# Designing a minibinder against NADH-quinone oxidoreductase subunit C

This site asks a binder to cover exposed leucines and tyrosines while accommodating the charged side chains and backbone groups around them. Burying nonpolar surface is favorable, but a polar group stripped of water needs a new partner. The target is NADH-quinone oxidoreductase subunit C from Candidatus Micrarchaeota, possibly one domain of it. All structures and outcomes here are computed rather than measured, with each effect drawn from comparing predicted interfaces.

Target sequence: MEAPAKPEVIRDMAEKLKDTHRLMAISGIDEGGSITLCYHFWSISSNEIMNLRVKLGKSNIRTISDIIPNALYYEREIHDLLGVEFGGAKLHPLLVPKGYKKYPLRKALEGKKLSP

Starting binder, 68 residues: MYKILIKLYKELKKELKDKGFDKEIIDWVDFLEKRIPKIFKSEIGYEPELFDIFSRVYLRLKKIVLNN

The binder's helix 2 lies along the target's P93 to P97 loop, while its helix 3 meets the target helix bearing Y73, Y74 and E77. Substitutions are always in the binder, and each variant is compared with the parent sequence, the best design so far.

1. The binder is altered by F21L+F31L+R35H, and its predicted grip is greatly loosened. F31 covers the target's L95, V96 and P97, whereas the smaller L31 reaches only P97. H35 loses arginine's hydrogen bonds to the backbone of target P93 and L94, and L21 loses target L114. The losses arrive together, so none can take the blame alone.

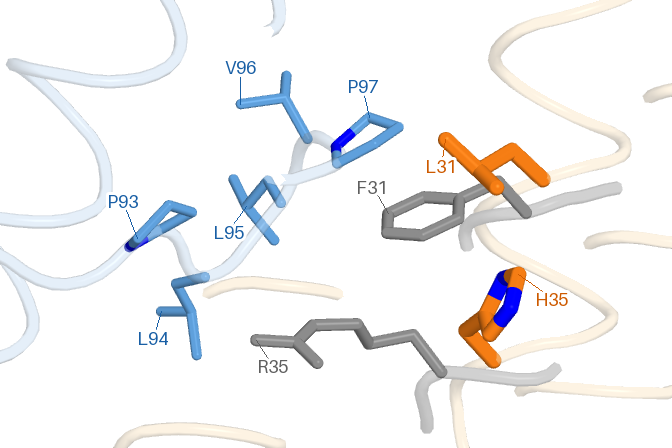
F31L and R35H beside target P93 to P97, with old side chains gray, new ones orange and target residues blue. Here and below, any dashes link polar atoms that lie close in one sampled model; some don't hold up in repeat predictions, and the text doesn't count them.

2. The binder is changed by I25W+L32V+R56Y, and what follows for predicted binding is impairment. R56 forms a salt bridge with target E77 and hydrogen bonds to the backbone of target I26, and the uncharged tyrosine keeps neither link. The shorter V32 only grazes target L95, while the bulky W25 finds little to rest against.

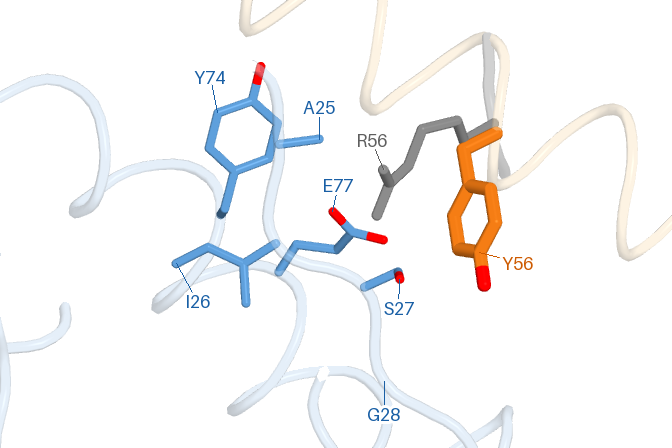
R56Y with target A25 to G28, Y74 and E77.

3. Think of I25D as a downgrade to predicted binding. I25 has no steady target contact, and D25 merely brushes target L114. Elsewhere, binder R56 loses its backbone hydrogen bond. The local contacts explain little, although aspartate's poor fit to helices may play a part.

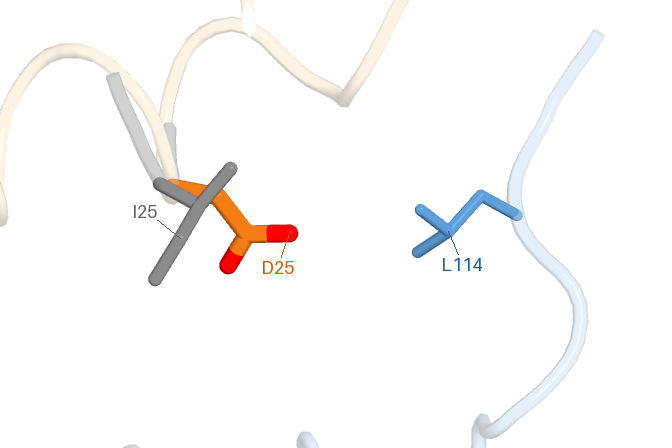
I25D near target L114.

4. Adding I53E+R60Q+I64L should make binding much weaker. The variant has no reliable placement on the target, so only its old contacts can be read. I53 nestles among the target's Y73, Y74, E77, L94 and L95. Burying a carboxylate there, beside another acid, is a plausible cause, though the other two substitutions also alter contact residues.

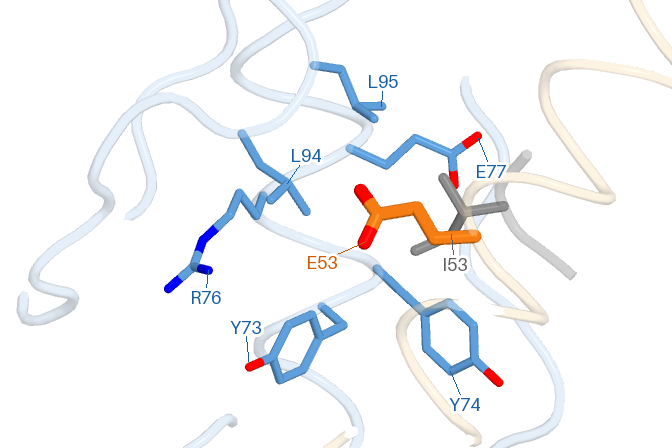
I53E among target Y73, Y74, R76, E77, L94 and L95.

5. Given F21M+F54E+R56P, the model would expect binding that is greatly diminished. It settles on no convincing arrangement. F54E puts a charge where a ring lies against target L95. R56P removes the partner of target E77 and, since proline lacks a backbone NH, may also disrupt helix 3.

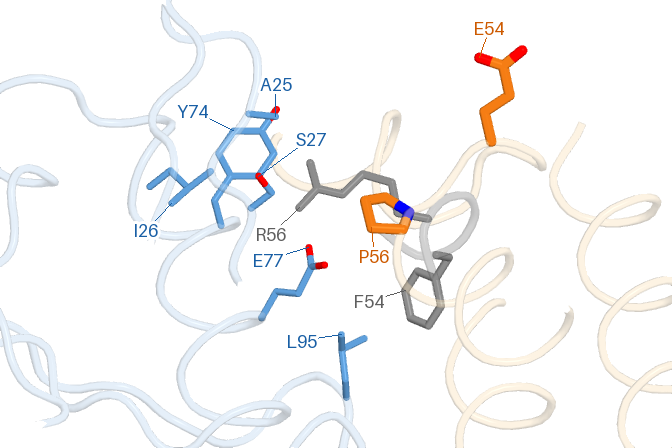
R56P and F54E with target A25 to S27, Y74, E77 and L95.

6. With F31M+E49L+R56L, the predicted grip is loosened. L49 lies against the target's N70, Y73 and Y74 but gives up glutamate's hydrogen bond to N70. M31 retains only target P97, and L56 cannot pair with target E77. New contacts from binder V57 and R60 apparently do not compensate.

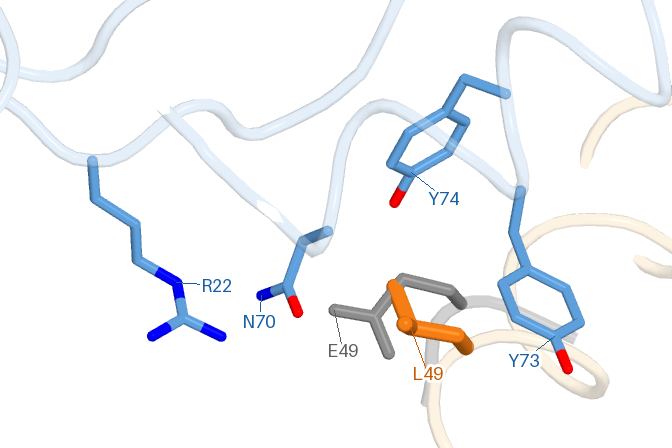
E49L with target R22, N70, Y73 and Y74.

7. The binder is changed by L32F+I39S+I53Y, and severe impairment is predicted. No dependable complex emerges. In the parent sequence, all three positions touch target L94 or L95. The two new rings may crowd this patch, while the small, polar serine may leave part of it uncovered.

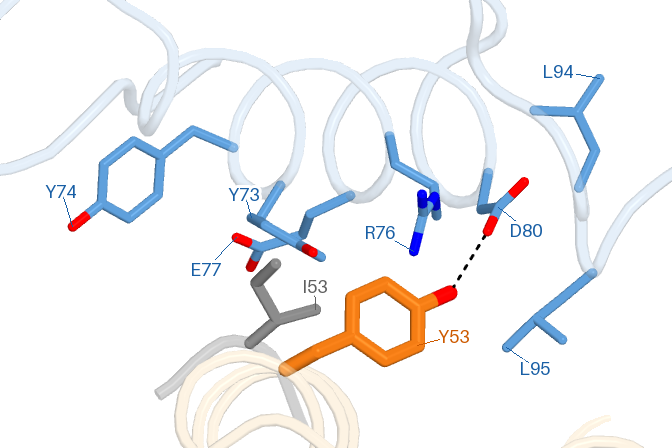
I53Y among target Y73, Y74, R76, E77, D80, L94 and L95.

8. Think of F31Y as a neutral substitution for predicted binding. Unlike leucine or methionine, tyrosine keeps the contacts with target L95, V96 and P97, and it adds a hydrogen bond to the V96 backbone. Meanwhile, binder R35 loses its backbone hydrogen bonds but also escapes the like charge of target R76. These shifts may cancel, and the parent sequence stays.

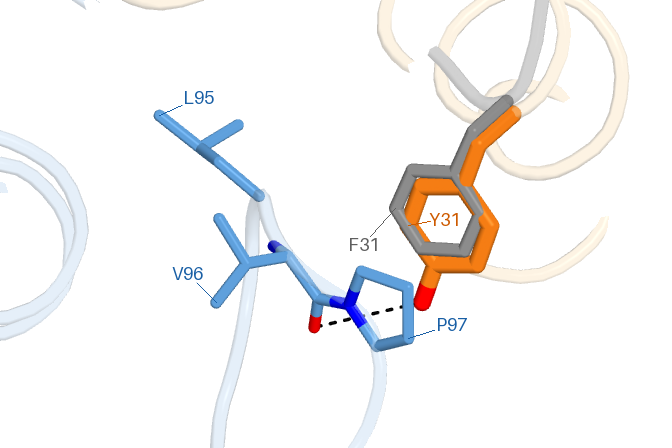
F31Y against target L95, V96 and P97.

9. Adding L50W should make binding weaker. Tryptophan touches the same target residues as leucine, Y73 and L94, but the surroundings shift. Binder E47 gains a hydrogen bond to target Y73, while binder E24 loses its salt bridge to target K107 and R35 loses a backbone hydrogen bond. The larger ring may be nudging the binder out of position.

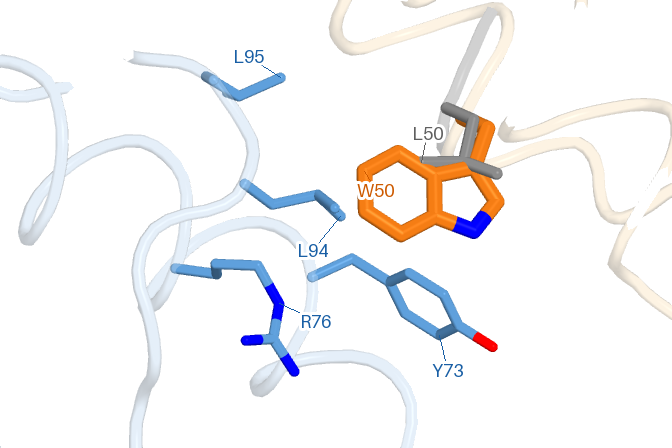
L50W with target Y73, R76, L94 and L95.

10. Given F31Y+E49D+R60Q, the model would expect improved binding, and all three substitutions enter the parent sequence. D49, one carbon shorter than glutamate, hydrogen bonds to target Y74 as well as N70. Y31 again bonds to the target's V96 backbone, and Q60 still rests on target L105. The gain comes despite binder E43 losing its salt bridge to target R76, and binder D52 and R56 each losing a hydrogen bond. Since F31Y alone is neutral, the benefit probably involves D49, Q60 or the combination.

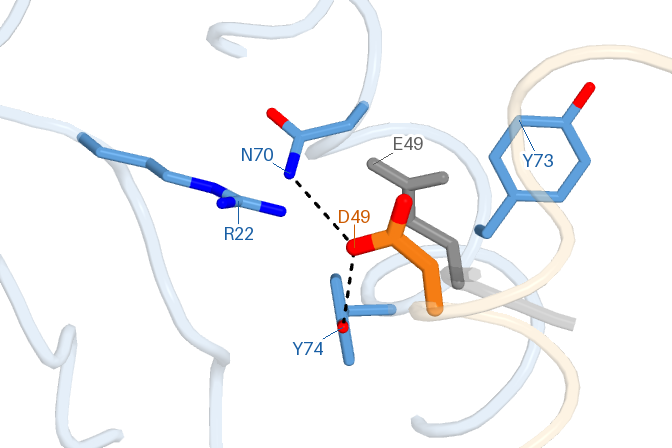
E49D with target R22, N70, Y73 and Y74.

11. The binder is altered by L32M+E43L+L61T, which sharply loosens its predicted grip. L43 still touches target Y73 but cannot hydrogen bond to it as glutamate does. The smaller T61 all but loses target L105, while M32 keeps target L95. Binder E24 also loses its salt bridge to target K107, so the cost may be spread widely.

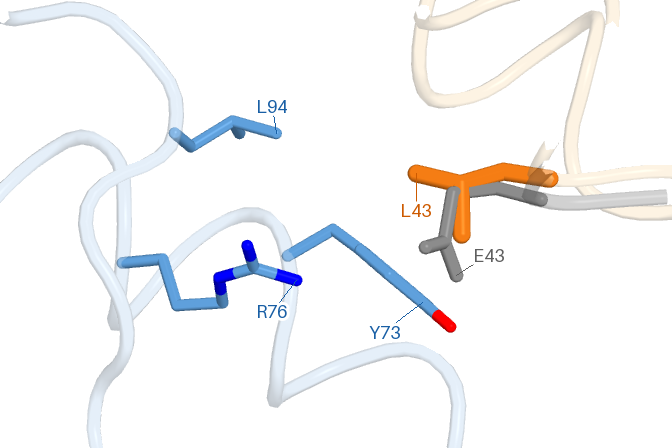
E43L with target Y73, R76 and L94.

12. The binder is changed by R35I, with no net effect predicted, and the parent sequence stays. Arginine hydrogen bonds to the backbone of target P93 and L94 but sits close to the positive target R76. Isoleucine gives up both the bonds and the repulsion, only skimming target L94 and L95. The exchange appears roughly even.

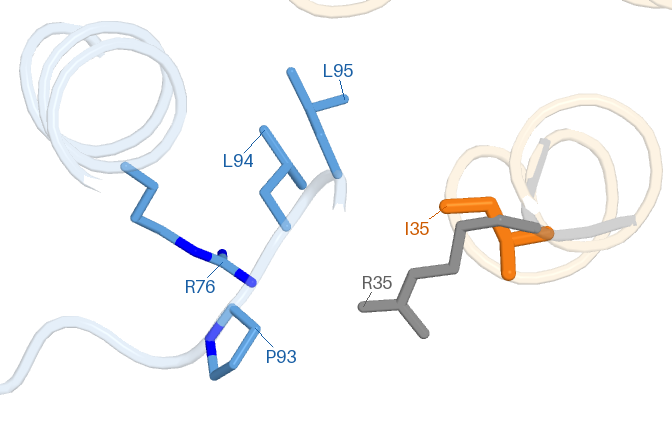
R35I with target R76, P93, L94 and L95.

13. Think of E43K+D49N+F54L as a major downgrade to predicted binding. The binder's position becomes uncertain. Two acids that hydrogen bond to the target's N70, Y73 and Y74 are replaced, and a smaller side chain faces target L95. K43 may also be repelled by nearby target R76.

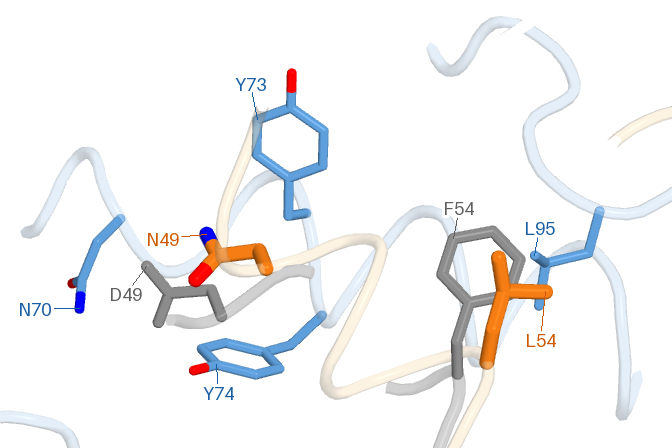
D49N and F54L with target N70, Y73, Y74 and L95.

14. Adding E43R+D49S+D52E should make binding far weaker. Again, no trustworthy complex forms. Serine may be too short to bridge target N70 and Y74, and E52 lengthens a side chain that has only glancing contacts. This variant and the previous one both make position 43 positive and remove D49, so those effects cannot be separated.

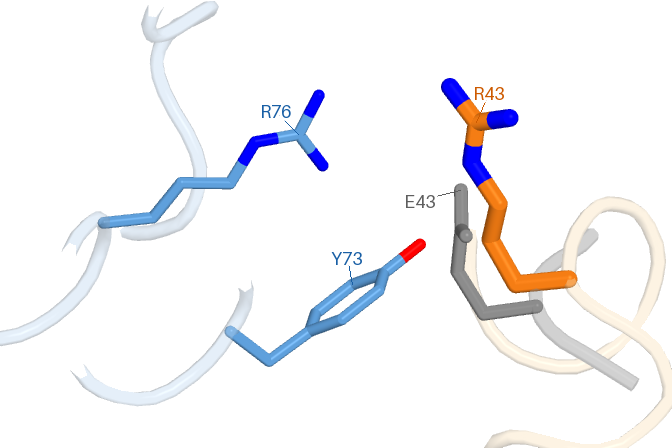
E43R beside target Y73 and R76.

15. Given D52N, the model would expect improved binding, and the substitution is carried forward. D52 only brushes the target's M24, A25 and Y74, whereas N52 hydrogen bonds to both Y74 and the M24 backbone. Asparagine is about the same size but can donate hydrogen bonds, which probably suits a backbone carbonyl. One helical turn away, binder R56 regains its bond to the target's I26 backbone and adds one to target S27.

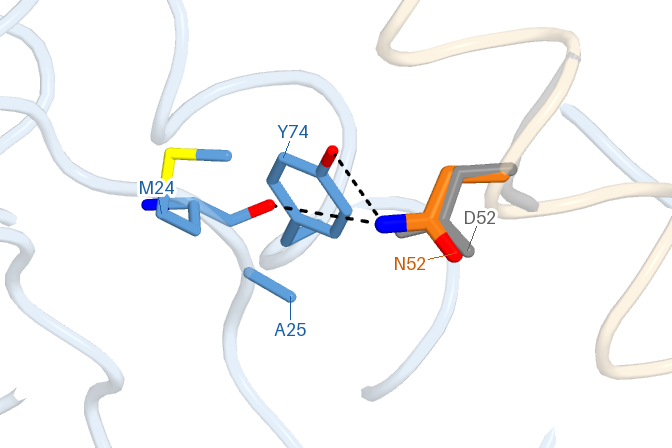
D52N with target M24, A25 and Y74.

16. With I25D+R56K+L66E, the predicted grip is greatly loosened. The variant cannot be placed with confidence. Lysine keeps the charge but may be unable to engage target I26, S27 and E77 at once, as arginine's branched tip does. I25D, already unfavorable alone, replaces a residue that now rests on target A108. L66 has no steady target contact, so any effect there is probably indirect.

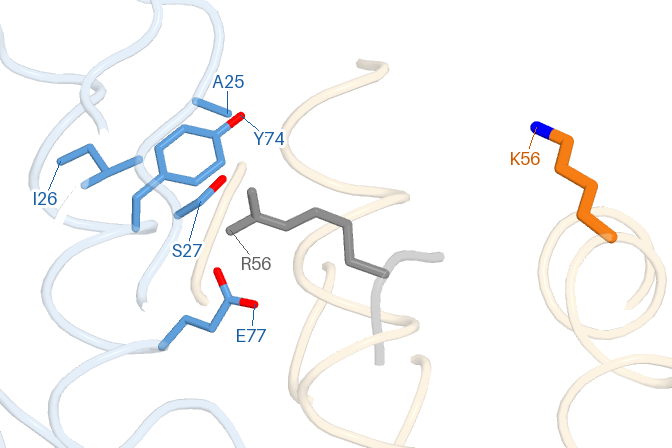
R56K, laid onto the earlier design's pose, with target A25 to S27, Y74 and E77.

The best design is variant 15, which carries F31Y+E49D+D52N+R60Q. It has a confidently modelled interface and is predicted to bind far better than the starting binder.

Final binder: MYKILIKLYKELKKELKDKGFDKEIIDWVDYLEKRIPKIFKSEIGYEPDLFNIFSRVYLQLKKIVLNN

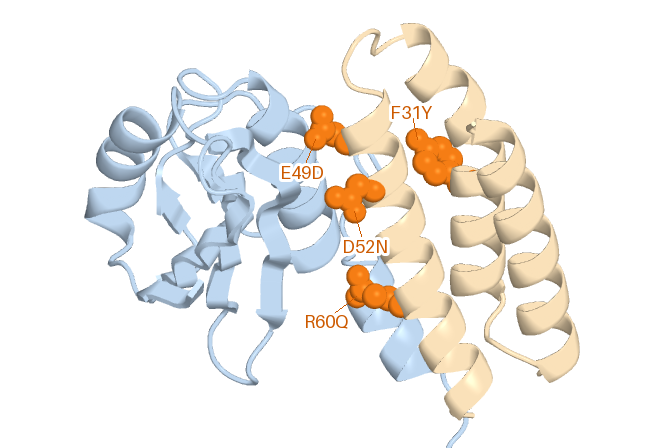
The whole final complex, with the target pale blue, the binder pale orange and side chains that differ from the start as orange spheres.

The predictions favor a closely fitted nonpolar center, with binder L32, I39, I53 and F54 over target L94 and L95, and L50 against target Y73. Alongside it, an aromatic ring at binder position 31 spans target L95 to P97. Binder W28, never varied, covers target L81 and P104 and bonds to the L95 backbone.

Around that center, the predictions favor well-matched polar groups. Binder E43 bonds to target Y73, the short acid D49 to target N70 and Y74, and R56 to target I26, S27 and E77, while the untested E24 pairs with target K102 and K107. The clearest single gain is the neutral amide at position 52, facing the target's M24 backbone and Y74. Position 35 tolerates arginine or isoleucine.

The predictions argue against tryptophan at 50 and aspartate at 25. With less certainty, since these changes come only in combinations, they also disfavor charge or extra bulk in the center, nonaromatic residues at 31, a positive charge at 43 and any of the tested replacements for R56.